# Designing a minibinder for a bacterial corrinoid adenosyltransferase

Target sequence: MKIYTKTGDAGTTSLIGGKRVPKYHIRLDAYGTVDELNSYIGLIREQIKDTNTNKLLLKIQNNLFTVGSFLAMDNEKDYEKFKIQKLQQSEINILEQEIDRMDAELPALQNFILPGGNTVASFCHIARSVCRRAERKANLLSAESTVDEILLKYLNRLSDYLFVLSRILIKNLKGDEIYWSTKL

Starting binder sequence: DIDALIQAVFPSMLRILLLVADVVGQGREDLAEQAEELEEEFEAAVDAEDEEALRRVNRKMQKFRKDNFGGQ

This is the structural model for those sequences.
């Protein structure tokens, strides 16, 4: 992993040398967006009293560090060198299982939901938006570099999880979901 | 355990890369140069499997973040 290279191949390798190359700029932008997402997950987790949900959010934060690390690296040998374990399919399965459990407790959606309803649910909607942006940036990177499909799949499923979590949080506060309307 | 120490220090290097990337476009090439020196020292310590060198560069990374980014 290189932040600066004196001989700088301006079109090919790193963010160093005083020149920005599209590939490494795109790479660090993706990483930075995942880091931003992780901060919002932490903010949400501090407000969650349910032990199982709190533990899953912490696991998500660890997984997001892994996702960000792989997006920041431009050499697969760096994974072994820096002792970073690859993200496993089982982490996606865990998200899917929790989504399914929560969906079983929720009414079917009638229309488009406006974000809001309580503070922590609102943070989930913000985090979901950031998660979708991280996925778009990772997809942009994948057009120019190899990006492990599991990273993209994880971000996609995490956005689904955050949406469903926001709905559960509203339900648990006995609040109403607010639907988009053409009337005030 | 050297592997555990590498894993513990690696996040500090990633954090420095992210912080410096945010300001390089604002003419802070001095910070980019300092971050490169830290990265080179970190990679050398990892390649040498040198625990004391890893601890030393980690302390330098923490000081760099404190001095330039408020410890973020």

All structures and binding outcomes described here are computed predictions, not measurements.

## The binder's helix 2 and the loop before it

In round 1, Ala8Gln + Glu43Arg raises predicted affinity over the starting design. Position 8, in the binder's helix 1, makes no lasting contact as either residue. In helix 2, Glu43 forms a salt bridge with the target's Lys81 and a hydrogen bond to the backbone of its Met1. Arg43 instead pairs with the target's Asp78 and bonds to the Met73 backbone, while staying against Phe82. The binder also repositions, bringing its Met13 and Leu14 onto the target's Met73. Arginine's reach and positive charge probably explain the gain, though the mutations are not tested separately. This variant becomes the baseline, the design to which the next mutations are added and against which they are judged.

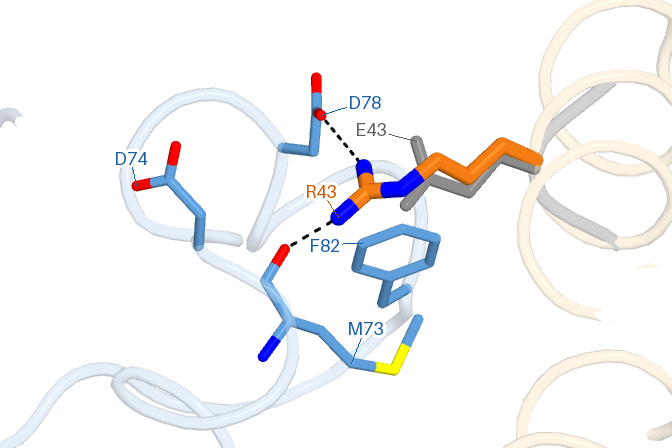
Glu43Arg near the target's Met73, Asp74, Asp78 and Phe82, with the old binder overlaid on the new pose, the old side chain gray, the new one orange and target residues blue. Here and below, any dashes link polar atoms that lie close in one sampled model; the text follows the consensus of the predictions, so the two can differ.

Round 2 adds Val24Ile + Glu51Ile, for a predicted gain. The binder's loop residue 24 touches the target's His25 before and after, and position 51, in helix 3, stays clear of the target. The binder's Val20 newly meets the target's Leu28, but the contacts offer little further explanation. Both mutations enter the baseline.

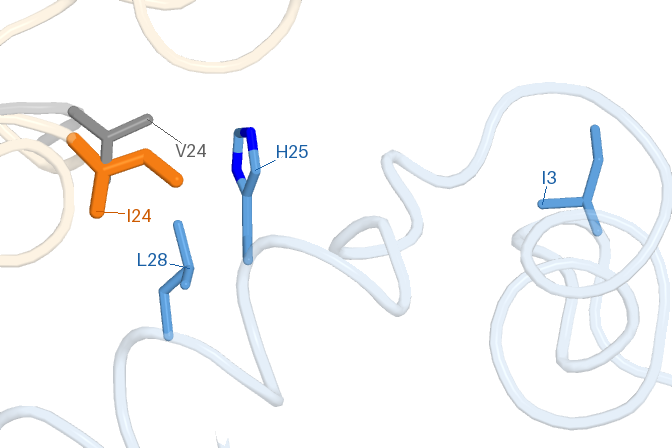
Val24Ile beside the target's Ile3, His25 and Leu28.

Predicted affinity falls in round 3 with Glu29Asp + Ala32Leu + Glu36Tyr, all in helix 2. In the baseline, the binder's Ala32 and Glu36 rest against the target's Tyr24, and Glu36 shares a backbone hydrogen bond with it. Leu32 and Tyr36 only graze the target's Leu28, while Asp29 loses a faint contact with its His25. The binder moves, perhaps because leucine is too bulky for the space alanine occupies. The baseline stands.

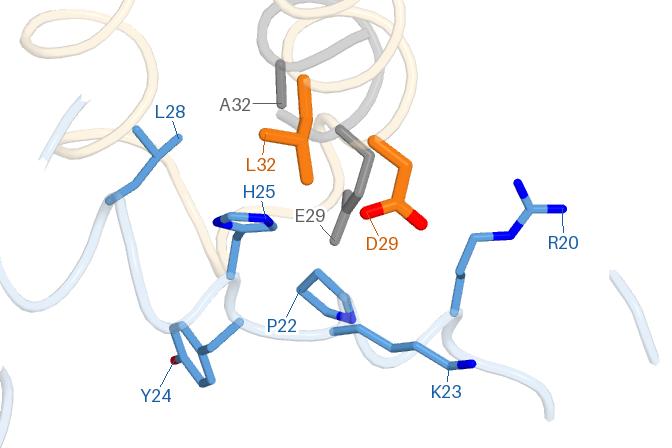
Glu29Asp + Ala32Leu near the target's Tyr24, His25 and Leu28.

## Helix 1 and the surface around the target's Tyr31 and Phe65

Round 4, Leu14Ala + Glu39Ala, is predicted to destabilize the complex. The binder's Ala14 preserves a backbone hydrogen bond with the target's Tyr31, but cannot reach Ser69 and Met73 as leucine does. In helix 2, Ala39 gives up both a salt bridge to the target's Arg27 and contact with Met73, although the binder's Glu36 takes over the bridge. The lost packing around Met73 is a likely cost, and neither mutation is kept.

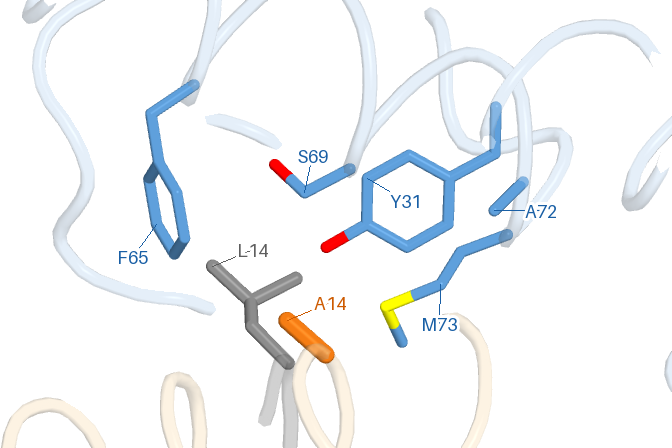
Leu14Ala among the target's Tyr31, Phe65, Ser69, Ala72 and Met73.

Asp3Tyr + Leu14Glu brings a large predicted loss in round 5. The variant cannot be placed reliably on the target, so only the old contacts offer clues. Tyrosine cannot reproduce the salt bridge between the binder's Asp3 and the target's Lys83. Glutamate at 14 would put a charge against the target's nonpolar Met73, where shedding its surrounding water would be costly. Either could contribute, and the baseline is unchanged.

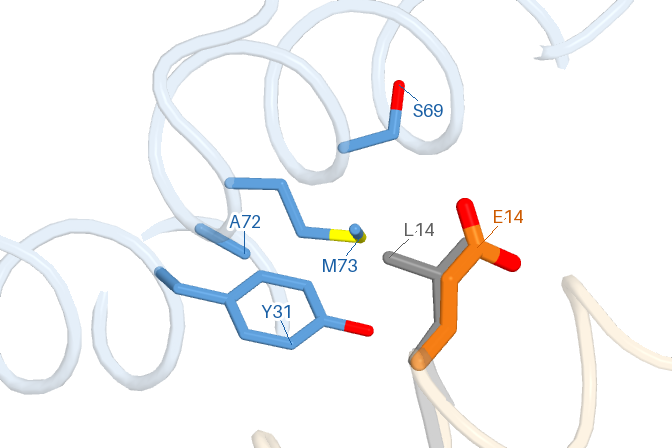
Leu14Glu overlaid on the baseline pose, near the target's Tyr31, Ser69, Ala72 and Met73.

In round 6, Leu14Met + Ile24Val + Glu36Tyr is predicted to stabilize the complex. The binder's Met14 keeps leucine's contacts and adds the target's Phe65, plausibly because its flexible, unbranched chain follows that surface well. The restored Val24 touches the target's Tyr24 and Leu28 as well as His25. Tyr36 lies against the target's Tyr24, Leu28 and Ala72, and hydrogen bonds to the Ala72 backbone. These additions appear to outweigh the loss of the bridge from the binder's Glu39 to the target's Arg27, and all three mutations carry forward. Glu36Tyr also appears in round 3, a reminder that a combination's outcome is no verdict on each member.

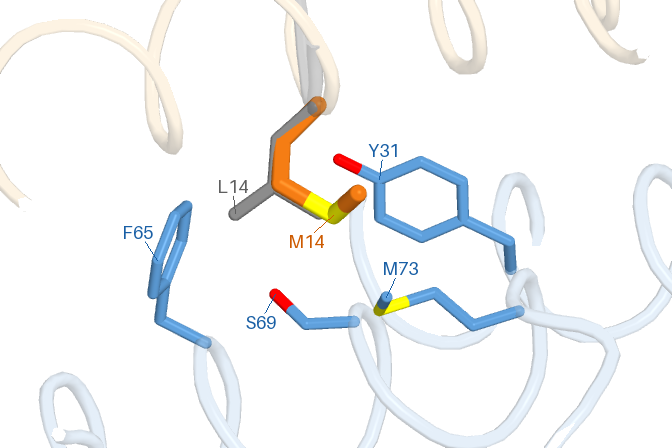
Leu14Met against the target's Tyr31, Phe65, Ser69 and Met73, with the old binder overlaid on the new pose.

With Met14Val + Leu18Lys in round 7, predicted affinity falls sharply, and no dependable binding arrangement emerges. Valine is short, branched close to the backbone and less suited to a helix, so it probably cannot cover the surface that Met14 does. The binder's Leu18 lies against the target's Tyr31 and Asp35; lysine might pair with the aspartate, but would make a poorer nonpolar partner for the ring. Both mutations are dropped.

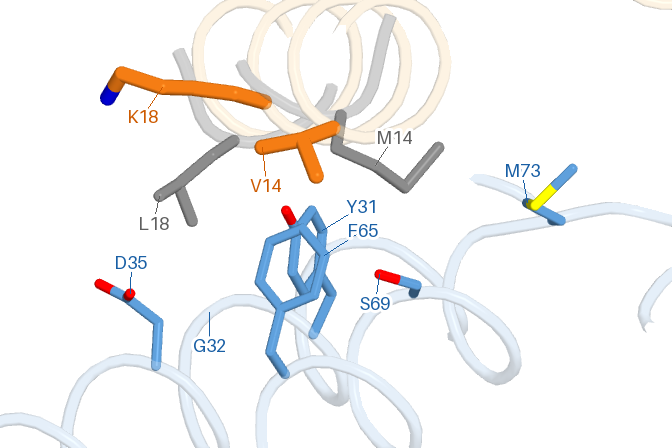
Met14Val + Leu18Lys overlaid on the baseline pose, near the target's Tyr31, Asp35, Phe65 and Met73.

Round 8 tests Pro11Met + Ile51Glu, and predicted affinity rises. The binder's Pro11 has no lasting contact in the baseline, whereas Met11 reaches the target's Phe65. Replacing proline also restores a backbone hydrogen bond donor within helix 1, which may steady it. Position 51 remains away from the target, making Met11 the likelier source of the gain. This becomes the baseline, although the binder's Val20 leaves the target's Leu28 and its Glu33 loses a hydrogen bond to the target's Tyr24.

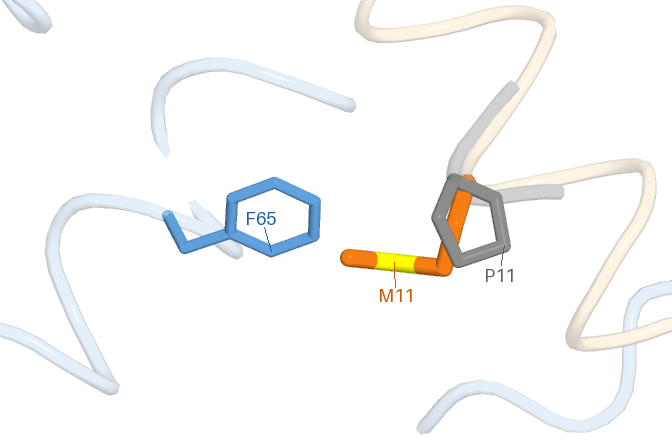
Pro11Met beside the target's Phe65.

Met14Tyr + Val46Gln, in round 9, is predicted to destabilize the complex severely. The binder's Tyr14 touches the target's Tyr31, Phe65, Gly68, Ser69 and Ala72, but loses Met73 and the backbone hydrogen bond to Tyr31. The binder settles differently, and its Gln7 separates from the target's Lys83, suggesting that the rigid ring fits only by displacing helix 1. In helix 2, polar Gln46 keeps valine's contact with the target's Phe82 but loses Lys81. The baseline is retained.

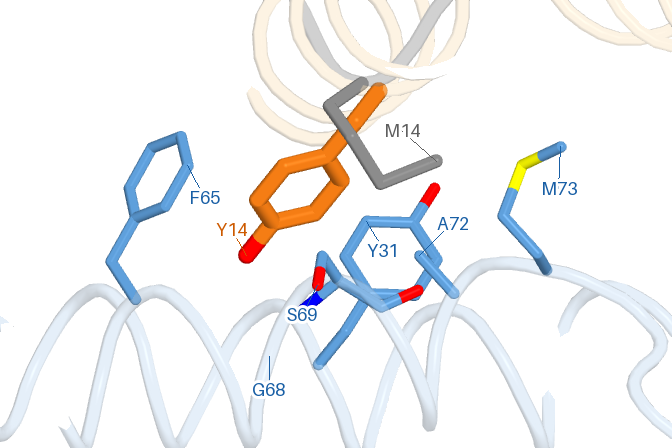
Met14Tyr among the target's Tyr31, Phe65, Gly68, Ser69, Ala72 and Met73.

## The target's Tyr24 and its Met73 to Ile84 stretch

Round 10 gives a predicted loss for Gln7Tyr + Tyr36Ser. The binder's Tyr7 lies against the target's Lys83 and Ile84, but lacks glutamine's hydrogen bond to the Lys83 backbone. At position 36, where the baseline tyrosine now contacts only the target's Tyr24, serine stays in touch and gains a backbone hydrogen bond, yet offers far less surface. The missing bond at 7 and the missing ring at 36 are both plausible causes. Neither mutation is adopted.

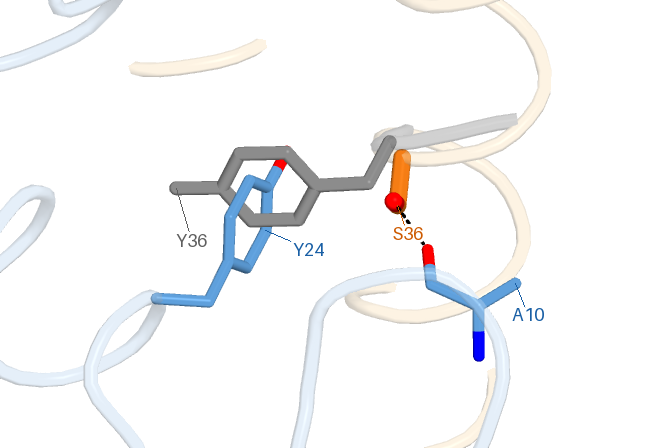
Tyr36Ser near the target's Ala10 and Tyr24, with the old binder overlaid on the new pose.

Predicted affinity falls steeply in round 11 with Phe10Met + Tyr36Phe. In helix 1, Phe10 nestles among the target's Ser69, Met73, Phe82 and Ile84, and Met10 keeps all but Ser69. Phe36 meets the target's Tyr24 just as tyrosine does. Such modest contact changes do not account for the size of the loss. A broad, rigid ring may fill the site at 10 better, but the hydroxyl removed at 36 could also matter. The baseline keeps both original residues.

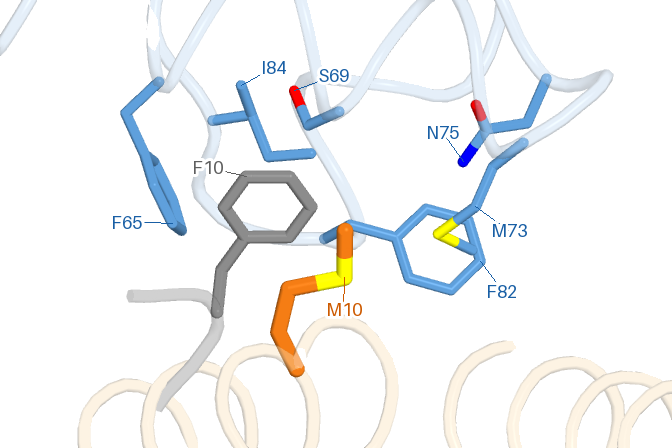
Phe10Met among the target's Phe65, Ser69, Met73, Phe82 and Ile84.

In round 12, Leu18Arg + Glu29Thr + Arg43Asn is predicted to destabilize the complex. The binder's Arg18 keeps leucine's partners and forms a salt bridge with the target's Asp35, while Thr29 only brushes the target's Tyr24 and His25. The baseline Arg43 now bonds to the target's Asp74 backbone, bridges to Asp78 and touches Phe82. Short, neutral Asn43 trades all of this for a hydrogen bond to the target's Lys81. The new bridge at 18 apparently fails to compensate, and the variant is set aside.

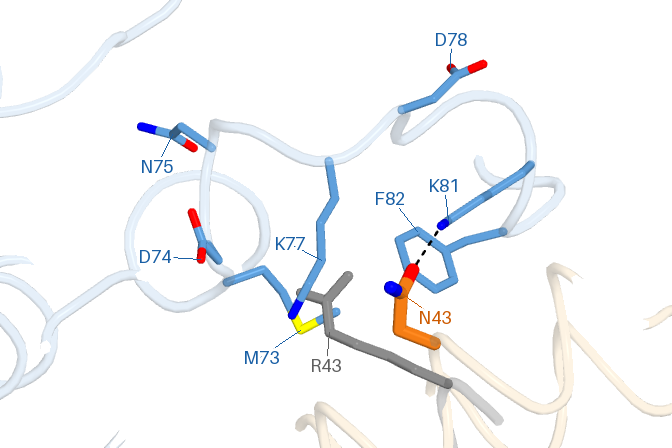
Arg43Asn near the target's Asp74, Asp78, Lys81 and Phe82.

Glu39Gln + Arg43Glu lowers predicted affinity in round 13. The binder's Gln39 preserves contact with the target's Met73. Glu43 still touches the target's Phe82, but loses arginine's links to Asp74 and Asp78 and brings a negative charge toward these acidic residues. Read with rounds 1 and 12, this suggests that position 43 favors a long, positive side chain. The baseline stays as it is.

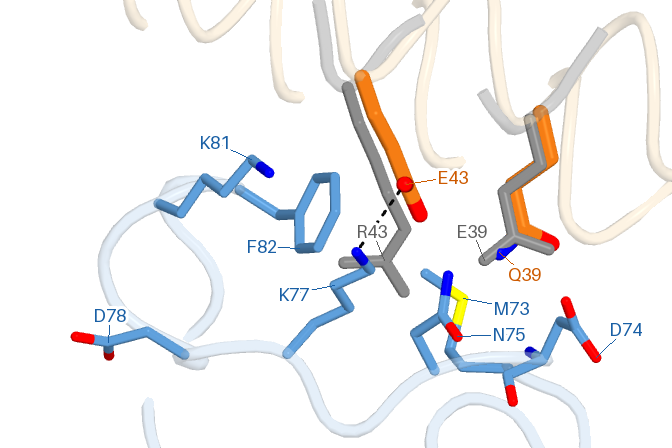
Glu39Gln + Arg43Glu near the target's Met73, Asp74, Asp78 and Phe82.

## Along the length of helix 1

A large predicted loss follows Gln7Pro + Leu17Ala in round 14. The binder's Pro7 loses the hydrogen bond to the target's Lys83 backbone and may distort the helix. Leu17 spans the target's Leu28, Tyr31, Ala72 and Met73, whereas Ala17 reaches only Leu28. The binder shifts, and its Met14 loses its hold on the target's Tyr31, Phe65 and Ser69. Weakening separate anchors on one helix probably unseats it, and the pair is discarded.

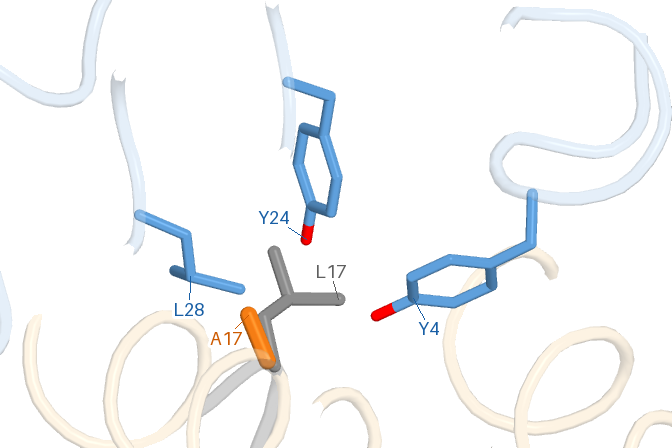
Leu17Ala near the target's Tyr4, Tyr24 and Leu28, with the old binder overlaid on the new pose.

Round 15 combines Gln7Lys + Met14Leu + Tyr36Glu, and predicted affinity falls. The binder's Lys7 remains against the target's like-charged Lys83 but forfeits the hydrogen bond to its backbone. Leu14 makes the same contacts as methionine, including the target's Phe65, so the contacts give little reason to blame it. Glu36 regains a backbone hydrogen bond with the target's Tyr24 but has no ring to lay against it. Positions 7 and 36 are thus the likelier causes, and the baseline holds.

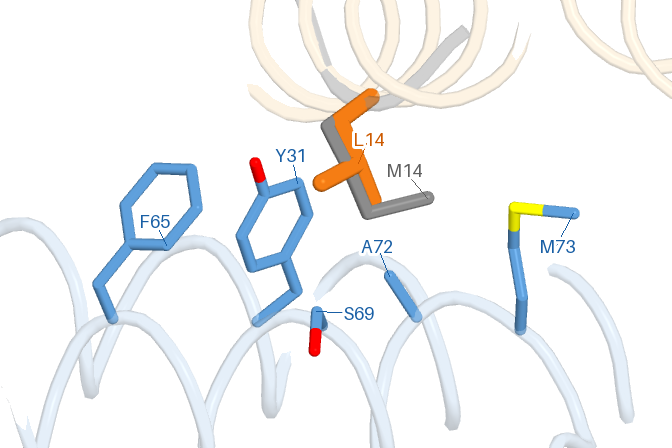
Met14Leu among the target's Tyr31, Phe65, Ser69, Ala72 and Met73.

## What the target asks of a binder

The best design is the round 8 variant, Ala8Gln + Pro11Met + Leu14Met + Glu36Tyr + Glu43Arg relative to the start. It shows a large predicted gain overall and a confidently modelled interface.

Final binder sequence: DIDALIQQVFMSMMRILLLVADVVGQGREDLAEQAYELEEEFRAAVDAEDEEALRRVNRKMQKFRKDNFGGQ

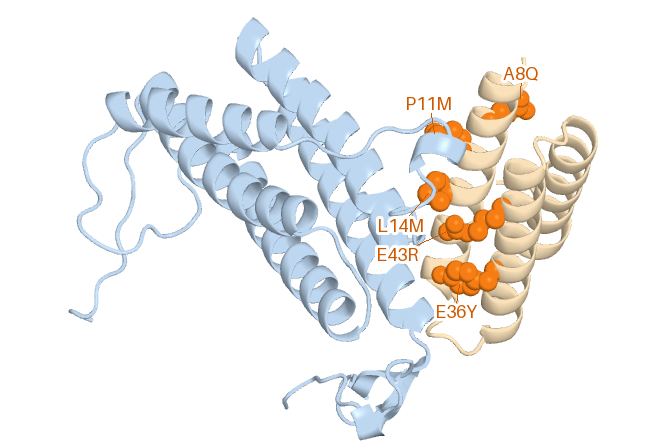
The final complex, with the target pale blue, the binder pale orange and side chains that differ from the start shown as orange spheres.

The predictions favor a nonpolar face on the binder's helix 1. Its Phe10 sits among the target's Met73, Phe82 and Ile84, Met11 and Met14 cover the target's Phe65, and Leu17 and Leu18 meet the target's Tyr31. Position 14 appears to need a sizeable, flexible hydrophobic side chain such as methionine or leucine, since variants with alanine, valine, glutamate or tyrosine there all lose predicted affinity.

Around this core, the predictions favor the binder's Asp3 and Gln7 as polar partners for the target's Lys83, and Arg43 for its Asp74 backbone and Asp78. Near the target's Tyr24, they favor a small binder residue at 32 and tyrosine at 36. Because every round combines mutations, each preference remains an inference. Taken together, the predictions argue against shrinking or charging the nonpolar anchors, placing proline within helix 1, or giving up the hydrogen bond at 7 or the positive charge at 43.